# Substitutions in a nanobody against GspG

A phenylalanine, set in a loop among aliphatic and charged neighbours, is the most distinctive residue of this site on GspG, the major pseudopilin of the type II secretion system in Pseudomonadota. The site also includes part of a helix and a strand near the C-terminus. All structures and binding effects described here are computed, not measured.

Target sequence: MIIALLAGFVGPRIFSNVDSAKEKTALRQMHSLADALGQYRLDTGSYPTESQGLNALTEQPSDSTSWHGPYLTQQVPLDPWGNPYQWHNPTREKNSVNEVDITSGGKDGNSIVYGF

Starting nanobody (VHH): QVQLVESGGGSVQAGGSLRLSCAASGVTGSIDIMGWFRQAPGKQREFVAAISFNEPVRYYADSVKGRFTITRDNAKNTMYLQMDSLKPEDTAVYYCNAVVKTPSGDYEEYWGQGTQVTVSS

The two are predicted to dock like this:
């Protein structure tokens, strides 16, 4: 679903000289992580804390008896630029309607923020 | 025909805040993404921030991350840029940009006329 939307993404001007394949991969990874976080929340009642991080998707937190993971089939991926995704709970976006976010530093510091 | 109208520009002292708005009218298809670019005198236009209208994703240039926040209101075909902790280096004309998917399935790019932001020390 996200991949189909990326195939329709236009305009190198927003991401001048951006490798659109890496951007598409990052958005697909972020969507997959958000889905896994949704399953985690359905089981446990909340998203992982910021300190628990995205590893809570693959490793049971010590104080959780309602965890029924793993919620990913593989370990948490690095972004396409080789850096860890950042997990923010609460979101680091000021005045945002979103509760949490997953952030990649992107290419050359053009950060990508997936909030939900 | 699609028109983009910016508002909210002005003058502030360093450390101040401004909120820009860009409303798209005449859209017969759907907005795919909207964004802000800026151009200071004698410089090339540079990317500032963008927001997808179809995905929960936002994009920020390194020079503004942590200080600027982009949001949208799909019902109004409008995006907003909250600009906090402004610096003299943020002085520029800010241009709204939109990519619209037409009913025929083509993608068309539109630009606003620009709004001046001036940050004095």
């Amino acid at each position: 679903m996200i991949i189909a939307l990326l195939a329709g993404f236009v305009g190198p001007r927003i991401f001048s000289n951006v490798d659109s394949a890496k951007e598409k991969t990052a958005l697909r990874q972020m969507h997959s992580l958000a889905d896994a976080l949704g399953q985690y929340r359905l089981d446990t009642g909340s998203y992982p804390t910021e300190s628990q991080g995205l590893n809570a998707l693959t490793e049971q937190p010590s104080d959780s008896t309602s965890w029924h993971g793993p919620y990913l089939t593989q370990q948490v991926p690095l972004d396409p630029w080789g850096n860890p995704y950042q997990w923010h709970n609460p979101t680091r976006e000021k005045n945002s309607v979103n509760e949490v976010d997953i952030t990649s530093g992107g290419k050359d510091g053009n950060s990508i923020v997936y909030g939900f | 025909q699609v028109q983009l109208v910016e508002s909210g520009g002005g003058s502030v002292q360093a450390g101040g805040s401004l909120r820009l708005s860009c409303a798209a009218s005449g859209v017969t298809g759907s907005i795919d993404i909207m964004g802000w670019f800026r151009q200071a005198p004698g410089k090339q236009r540079e990317f500032v921030a963008a927001i997808s209208f179809n995905e929960p994703v936002r994009y920020y240039a390194d020079s503004v991350k942590g200080r600027f926040t982009i949001t949208r209101d799909n019902a109004k075909n409008t995006m907003y840029l909250q600009m906090d902790s402004l610096k003299p280096e943020d002085t520029a004309v800010y241009y709204c940009n939109a990519v619209v998917k037409t009913p025929s399935g083509d993608y068309e790019e539109y630009w606003g006329q620009g709004t001046q932001v001036t940050v004095s020390s």

Numbering is sequential along each chain and follows no antibody scheme. At the start, binder P56, R58 and Y60, in and just after CDR2, form backbone hydrogen bonds with target strand residues G115, V113 and S111. Binder I33, F37 and F47 gather around target I14, while CDR3 meets target V10 and R13. Each design is made from the best so far, called the incumbent, and compared with it.

## N54T

Q: What happens when N54 in the binder's CDR2 becomes threonine?

A: Predicted binding is essentially unchanged, and the starting design remains the incumbent. Neither small polar side chain keeps in touch with the target, which probably explains the indifference.

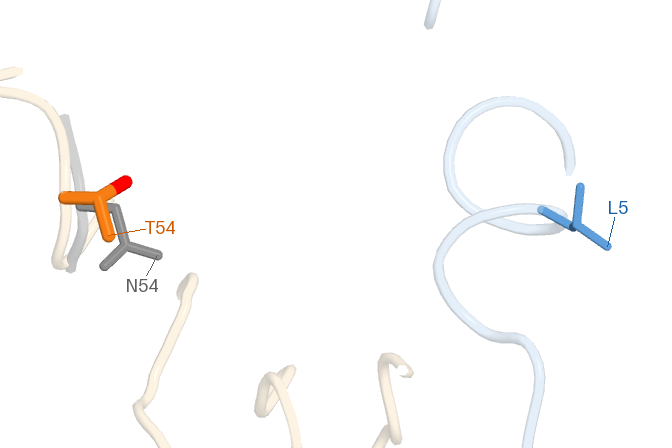
Binder N54T is shown with target L5, with the old side chain gray, the new one orange and the target blue. Only one of the repeated predictions is pictured each time, with dashes for its possible hydrogen bonds; only those that persist from model to model count as bonds in the text.

## V99Q

Q: How does glutamine compare with valine at binder position 99, in CDR3?

A: It brings a predicted gain, and V99Q is carried forward. Valine rests against target V10, whereas glutamine lies against target P12. A longer, more polar side chain may suit this loop, although no new hydrogen bond appears to explain the gain.

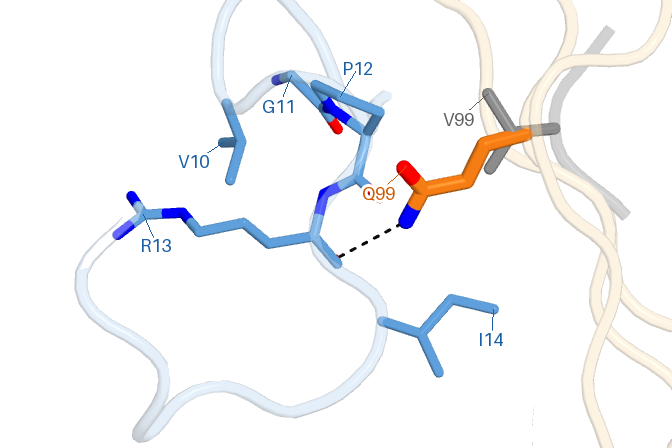
Binder V99Q is shown with target V10, G11, P12, R13 and I14.

## V57I

Q: What does one extra carbon do at binder V57, in CDR2?

A: V57I underperforms in silico and is dropped. Isoleucine keeps valine's contact with target L27 and adds target Y114, but the binder shifts and its Y59 no longer rests against target E23. The added bulk may cost more in overall fit than it earns locally.

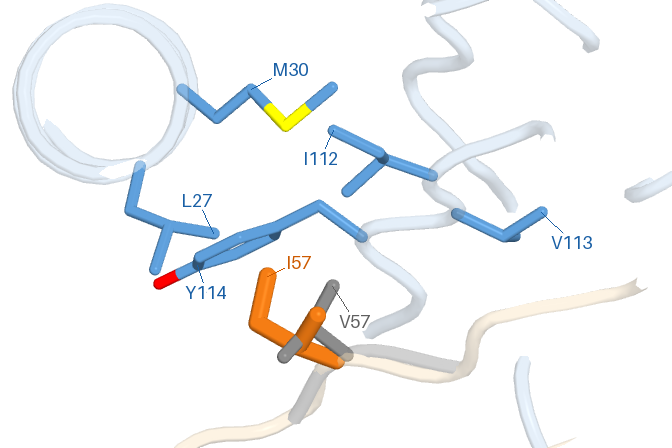
Binder V57I is shown with target L27, M30, I112, V113 and Y114.

## Q99R

Q: What follows from giving binder position 99 a positive charge with Q99R?

A: Predicted affinity increases, and this design becomes the incumbent. In place of glutamine's contact with target P12, arginine forms a salt bridge with target D19. Its reach and charge plausibly account for the gain.

The binder also settles differently: its I33 meets target V18, its F37 meets target F15, and its F47 meets target N17. Meanwhile, binder Y59 leaves target F15 and E23, giving up its hydrogen bond to the latter.

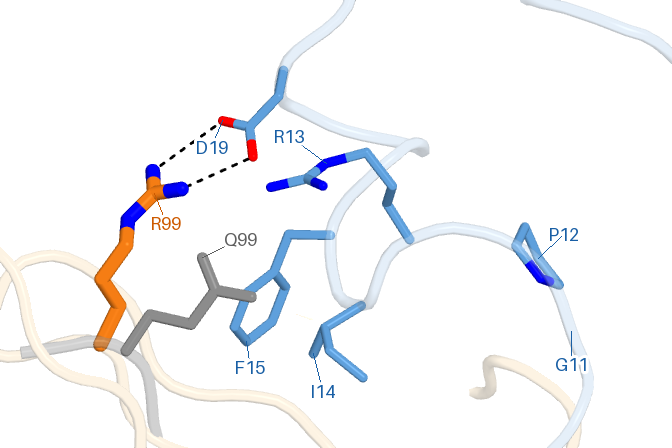
Binder Q99R is shown with target P12, R13, I14, F15 and D19.

## S30T+Y107E

Q: How does the binder fare with S30T in CDR1 and Y107E in CDR3?

A: It performs about as well as the incumbent in silico, and neither substitution is kept. Neither position has a lasting target contact before or after, since binder Y107 has already left target V10. Binder E55 gains a contact with target L27, to no evident benefit.

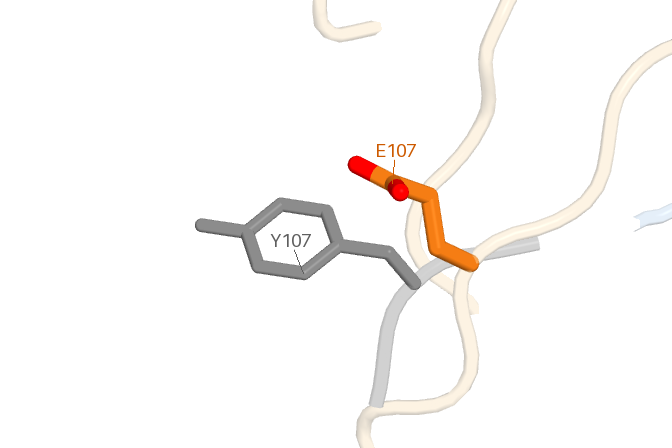
Binder Y107E is shown, with no target residue close enough to be drawn.

## R58M+N97I

Q: What is the effect of two hydrophobic substitutions, R58M in CDR2 and N97I in CDR3?

A: Predicted binding is stronger, and both enter the incumbent. Binder M58 lacks arginine's salt bridge with target E93 but still touches that residue. It keeps the backbone hydrogen bond to target V113 and now lies against V113 too. Binder I97, like the asparagine before it, contacts target F15.

Methionine against valine and isoleucine against an aromatic ring are both plausible nonpolar matches. Because they arrive together, neither can be credited alone.

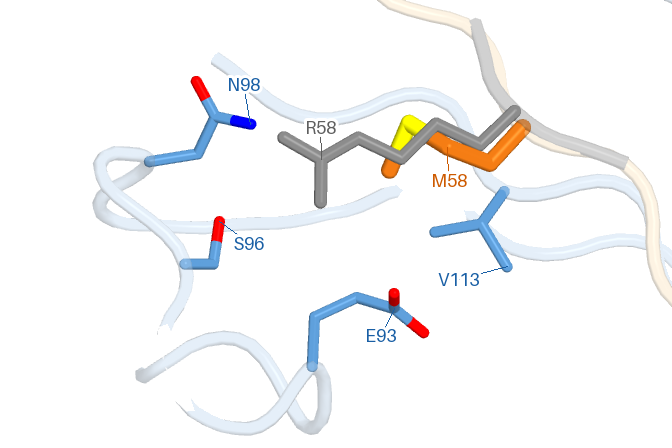
Binder R58M is shown with target E93, S96, N98 and V113.

## Y59T+Y110W

Q: What comes of pairing Y59T in CDR2 with Y110W in CDR3?

A: The result is a large predicted loss, and the incumbent stays. Binder Y59 lies against target V18 and I112; threonine keeps V18 but trades I112 for target N110. Binder position 110 has no stable target contact with either ring.

As the binder moves, its Y60 loses packing against target S111, and its D62 and K65 lose hydrogen bonds to target N110 and G109, respectively. Removing the ring at 59 is the likelier cause, though the pair does not isolate it.

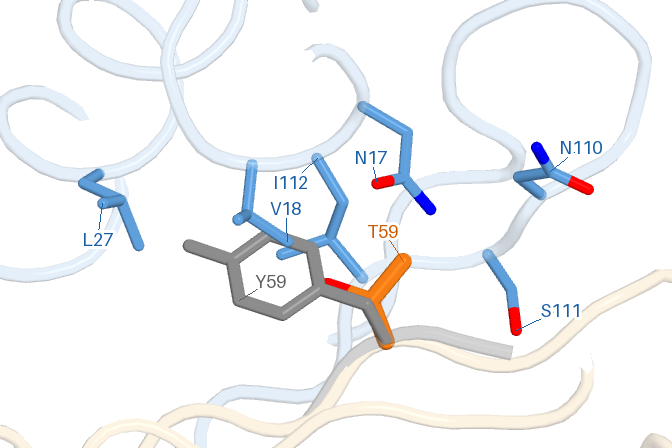
Binder Y59T is shown with target V18, N110, S111 and I112.

## Y59W

Q: How does a larger aromatic residue, tryptophan, do at binder position 59?

A: Predicted affinity decreases sharply, so tyrosine stays. Tryptophan retains target V18 and I112 and adds a hydrogen bond to target E23. In the shifted complex, binder V57 reaches target Y114, and binder T69 hydrogen bonds to the backbone of target K94.

However, binder I33, F47 and Y60 lose their packing against target V18, N17 and S111, respectively. The larger ring seems to fit only by unseating other parts of the interface.

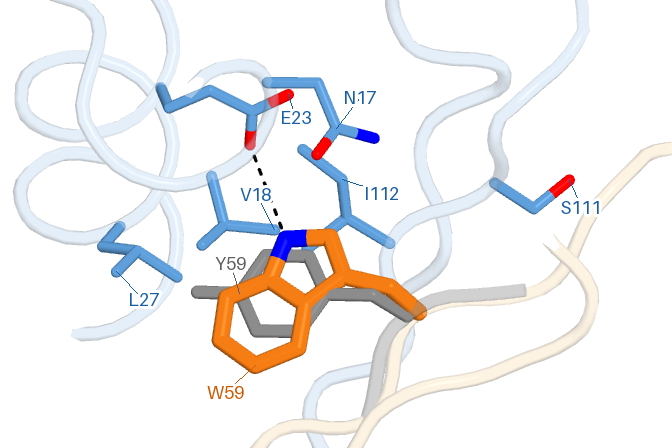
Binder Y59W is shown with target N17, V18, E23, S111 and I112.

## Y59I+R99Y

Q: What if binder Y59 becomes isoleucine while R99 becomes tyrosine?

A: This design underperforms by a wide margin in silico and is set aside. Binder position 59 moves from target V18 and I112 to target F9 and N110. Binder Y99 touches target G8, without arginine's salt bridge to target D19 or its contact with target F15. The proximity of two positive charges, binder R99 and target R13, also disappears.

The binder repositions, gaining contacts with target I2, F15 and G115 elsewhere but losing the same packing as with Y59W. Either substitution could be responsible.

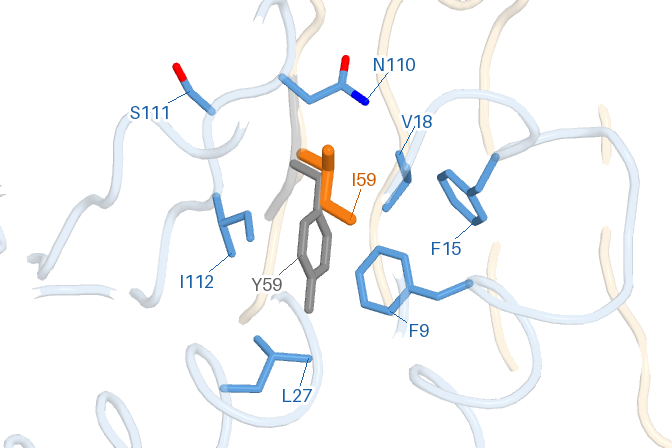
Binder Y59I is shown with target F9, F15, V18, N110 and I112.

## E108V

Q: What does removing a negative charge from CDR3 with E108V do?

A: Predicted affinity holds about level, and the incumbent is retained. Neither glutamate nor valine steadily engages the target, so the change in chemistry appears to have little to act on.

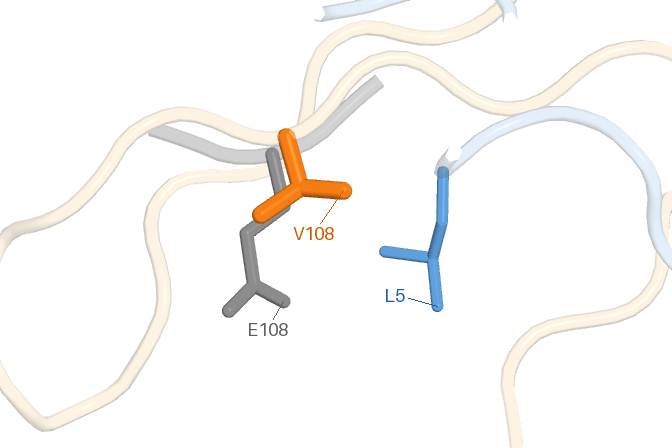
Binder E108V is shown with target L5.

## G35K+E108L

Q: How do G35K in CDR1 and E108L in CDR3 fare together?

A: Predicted binding is much weaker, and both are discarded. Binder position 35 only grazes target F15 as either glycine or lysine, and binder position 108 remains disengaged. The complex shifts, bringing binder P56 and V57 against target G115 and Y114. Binder I33 loses target F15, binder Y60 loses packing against target S111, and binder K65 loses its hydrogen bond to target G109.

Other substitutions at 108 are roughly neutral, so suspicion falls on the long, charged lysine, which may lack room where glycine sits.

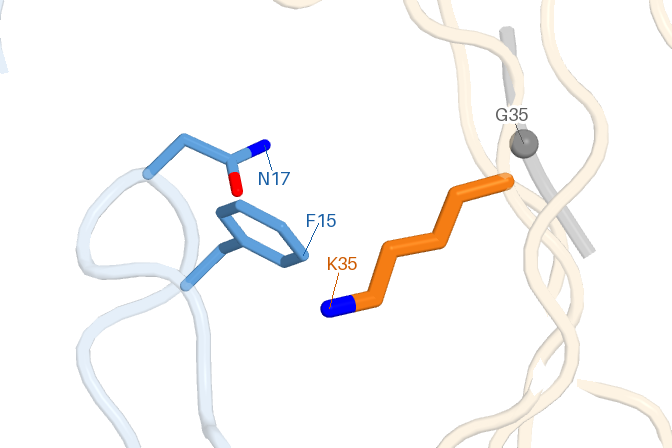
Binder G35K is shown with target F15 and N17.

## E108M

Q: What happens with a flexible, nonpolar methionine at binder position 108?

A: There is no clear predicted gain or loss, so glutamate stays. Methionine reaches target G8, where glutamate has no stable partner, but this contact seems to be worth little.

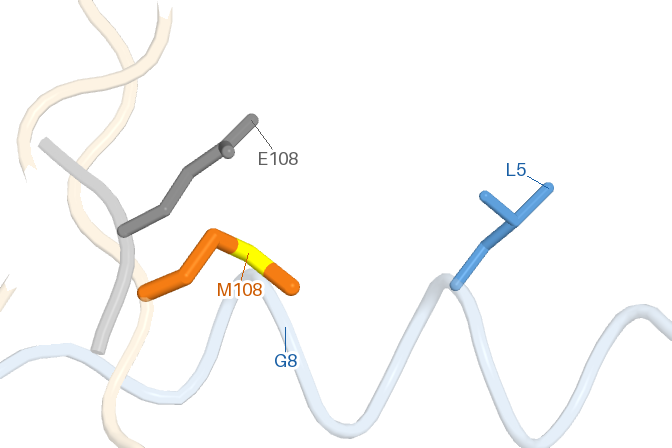
Binder E108M is shown with target L5 and G8.

## V57I with M58, I97 and R99 in place

Q: How does V57I behave now that the binder carries M58, I97 and R99?

A: It gives a predicted loss again, and valine is kept. Isoleucine retains target L27 and this time adds target I112. The contacts do not explain the loss, though both attempts suggest limited room for a larger side chain.

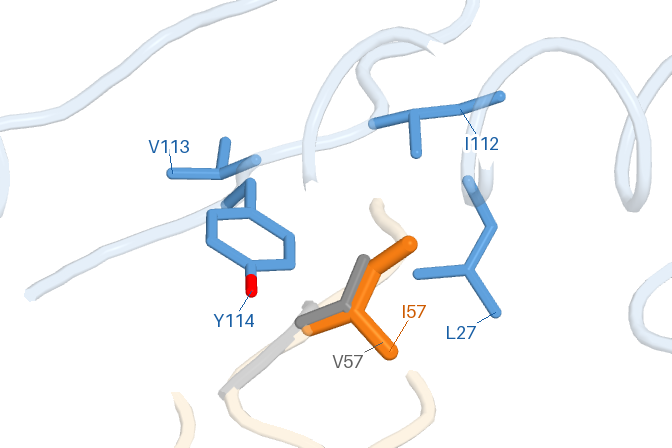
Binder V57I is shown with target L27, I112, V113 and Y114.

## V57R

Q: What about arginine in place of binder V57?

A: Predicted affinity decreases greatly, and the incumbent stands. Arginine still touches target L27 but finds no salt bridge. Binder P56 gains packing against target G115, while binder Y60 loses it against target S111 and binder K65 loses its hydrogen bond to target G109. A side chain that is both larger and charged is probably a poor partner for the target's leucine.

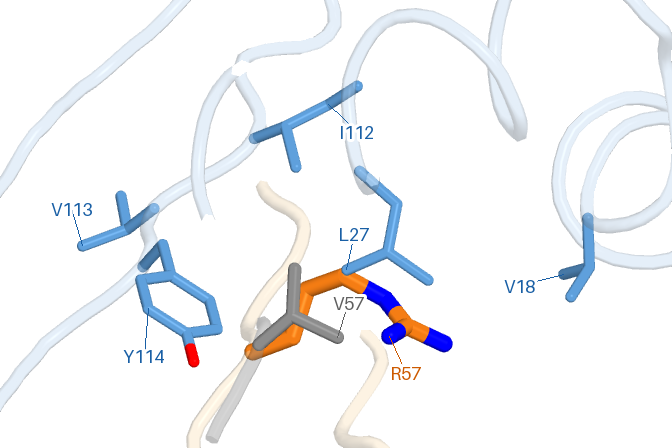
Binder V57R is shown with target V18, L27, I112, V113 and Y114.

## P56R+Y59A

Q: What results from combining P56R and Y59A within CDR2?

A: Predicted binding is weaker, and neither is adopted. Binder R56 keeps the backbone hydrogen bond to target G115 and leans on that residue, but lacks proline's contact with target Y114. Binder A59 merely brushes target S111, leaving target V18 and I112.

In the altered arrangement, binder E55 gains target V97 and N98, and binder V57 gains target Y114. Binder I33 parts from target F15 and V18, and binder F47 from target N17. Losing either ring could contribute to the outcome.

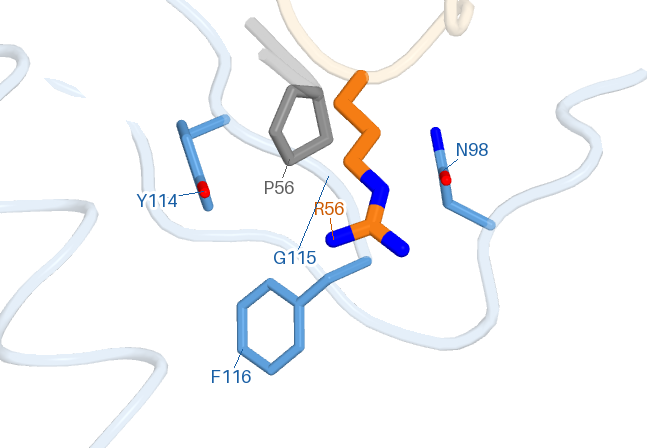
Binder P56R is shown with target N98, Y114, G115 and F116.

## M58F

Q: How does phenylalanine compare with methionine at binder position 58?

A: M58F underperforms in silico, so methionine stays. Phenylalanine preserves the backbone hydrogen bond and packing with target V113 but loses target E93. Binder P56 gains packing against target G115, while binder Y60 loses it against target S111. A flexible chain may span target E93 and V113 more easily than a rigid ring.

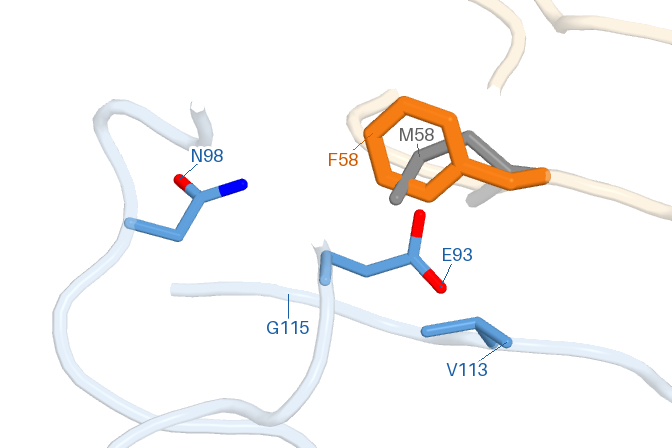
Binder M58F is shown with target E93, N98, V113 and G115.

## The final design: R58M+N97I+V99R

The best design overall carries R58M+N97I+V99R, with position 99 reached by way of glutamine. Its predicted binding is much stronger than that of the start, and its interface is modelled with confidence.

Final sequence: QVQLVESGGGSVQAGGSLRLSCAASGVTGSIDIMGWFRQAPGKQREFVAAISFNEPVMYYADSVKGRFTITRDNAKNTMYLQMDSLKPEDTAVYYCIARVKTPSGDYEEYWGQGTQVTVSS

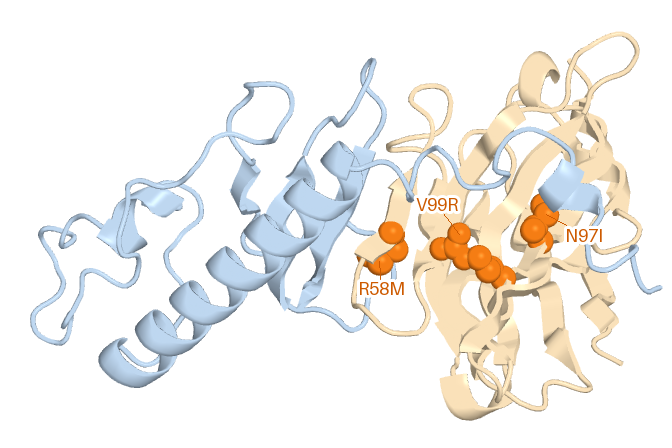
The whole final complex is shown with the target pale blue, the binder pale orange and the side chains that differ from the start as orange spheres.

## What this target wants from a binder

Along the target's strand, the predictions favor backbone pairing through binder P56, M58 and Y60, with binder D62 and K65 holding the adjoining loop. They prefer a compact valine at binder position 57 against target L27, and tyrosine at binder position 59 against target V18 and I112. At binder position 58, flexible methionine is preferred to phenylalanine.

Around target I14 and F15, the predictions favor a nonpolar surface made of binder I33, F37, A50, I97 and W111, although the benefit of I97 is seen only together with M58. At binder position 99, they favor a long, positive side chain that reaches target D19.

The predictions argue against enlarging binder V57, replacing binder Y59 and, less certainly, putting lysine at binder position 35. The substitutions tried at binder positions 30, 54, 107 and 108 offer no clear benefit. An added contact alone is a poor guide: several designs gain one and still underperform in silico, often while losing the packing of binder Y60 against target S111.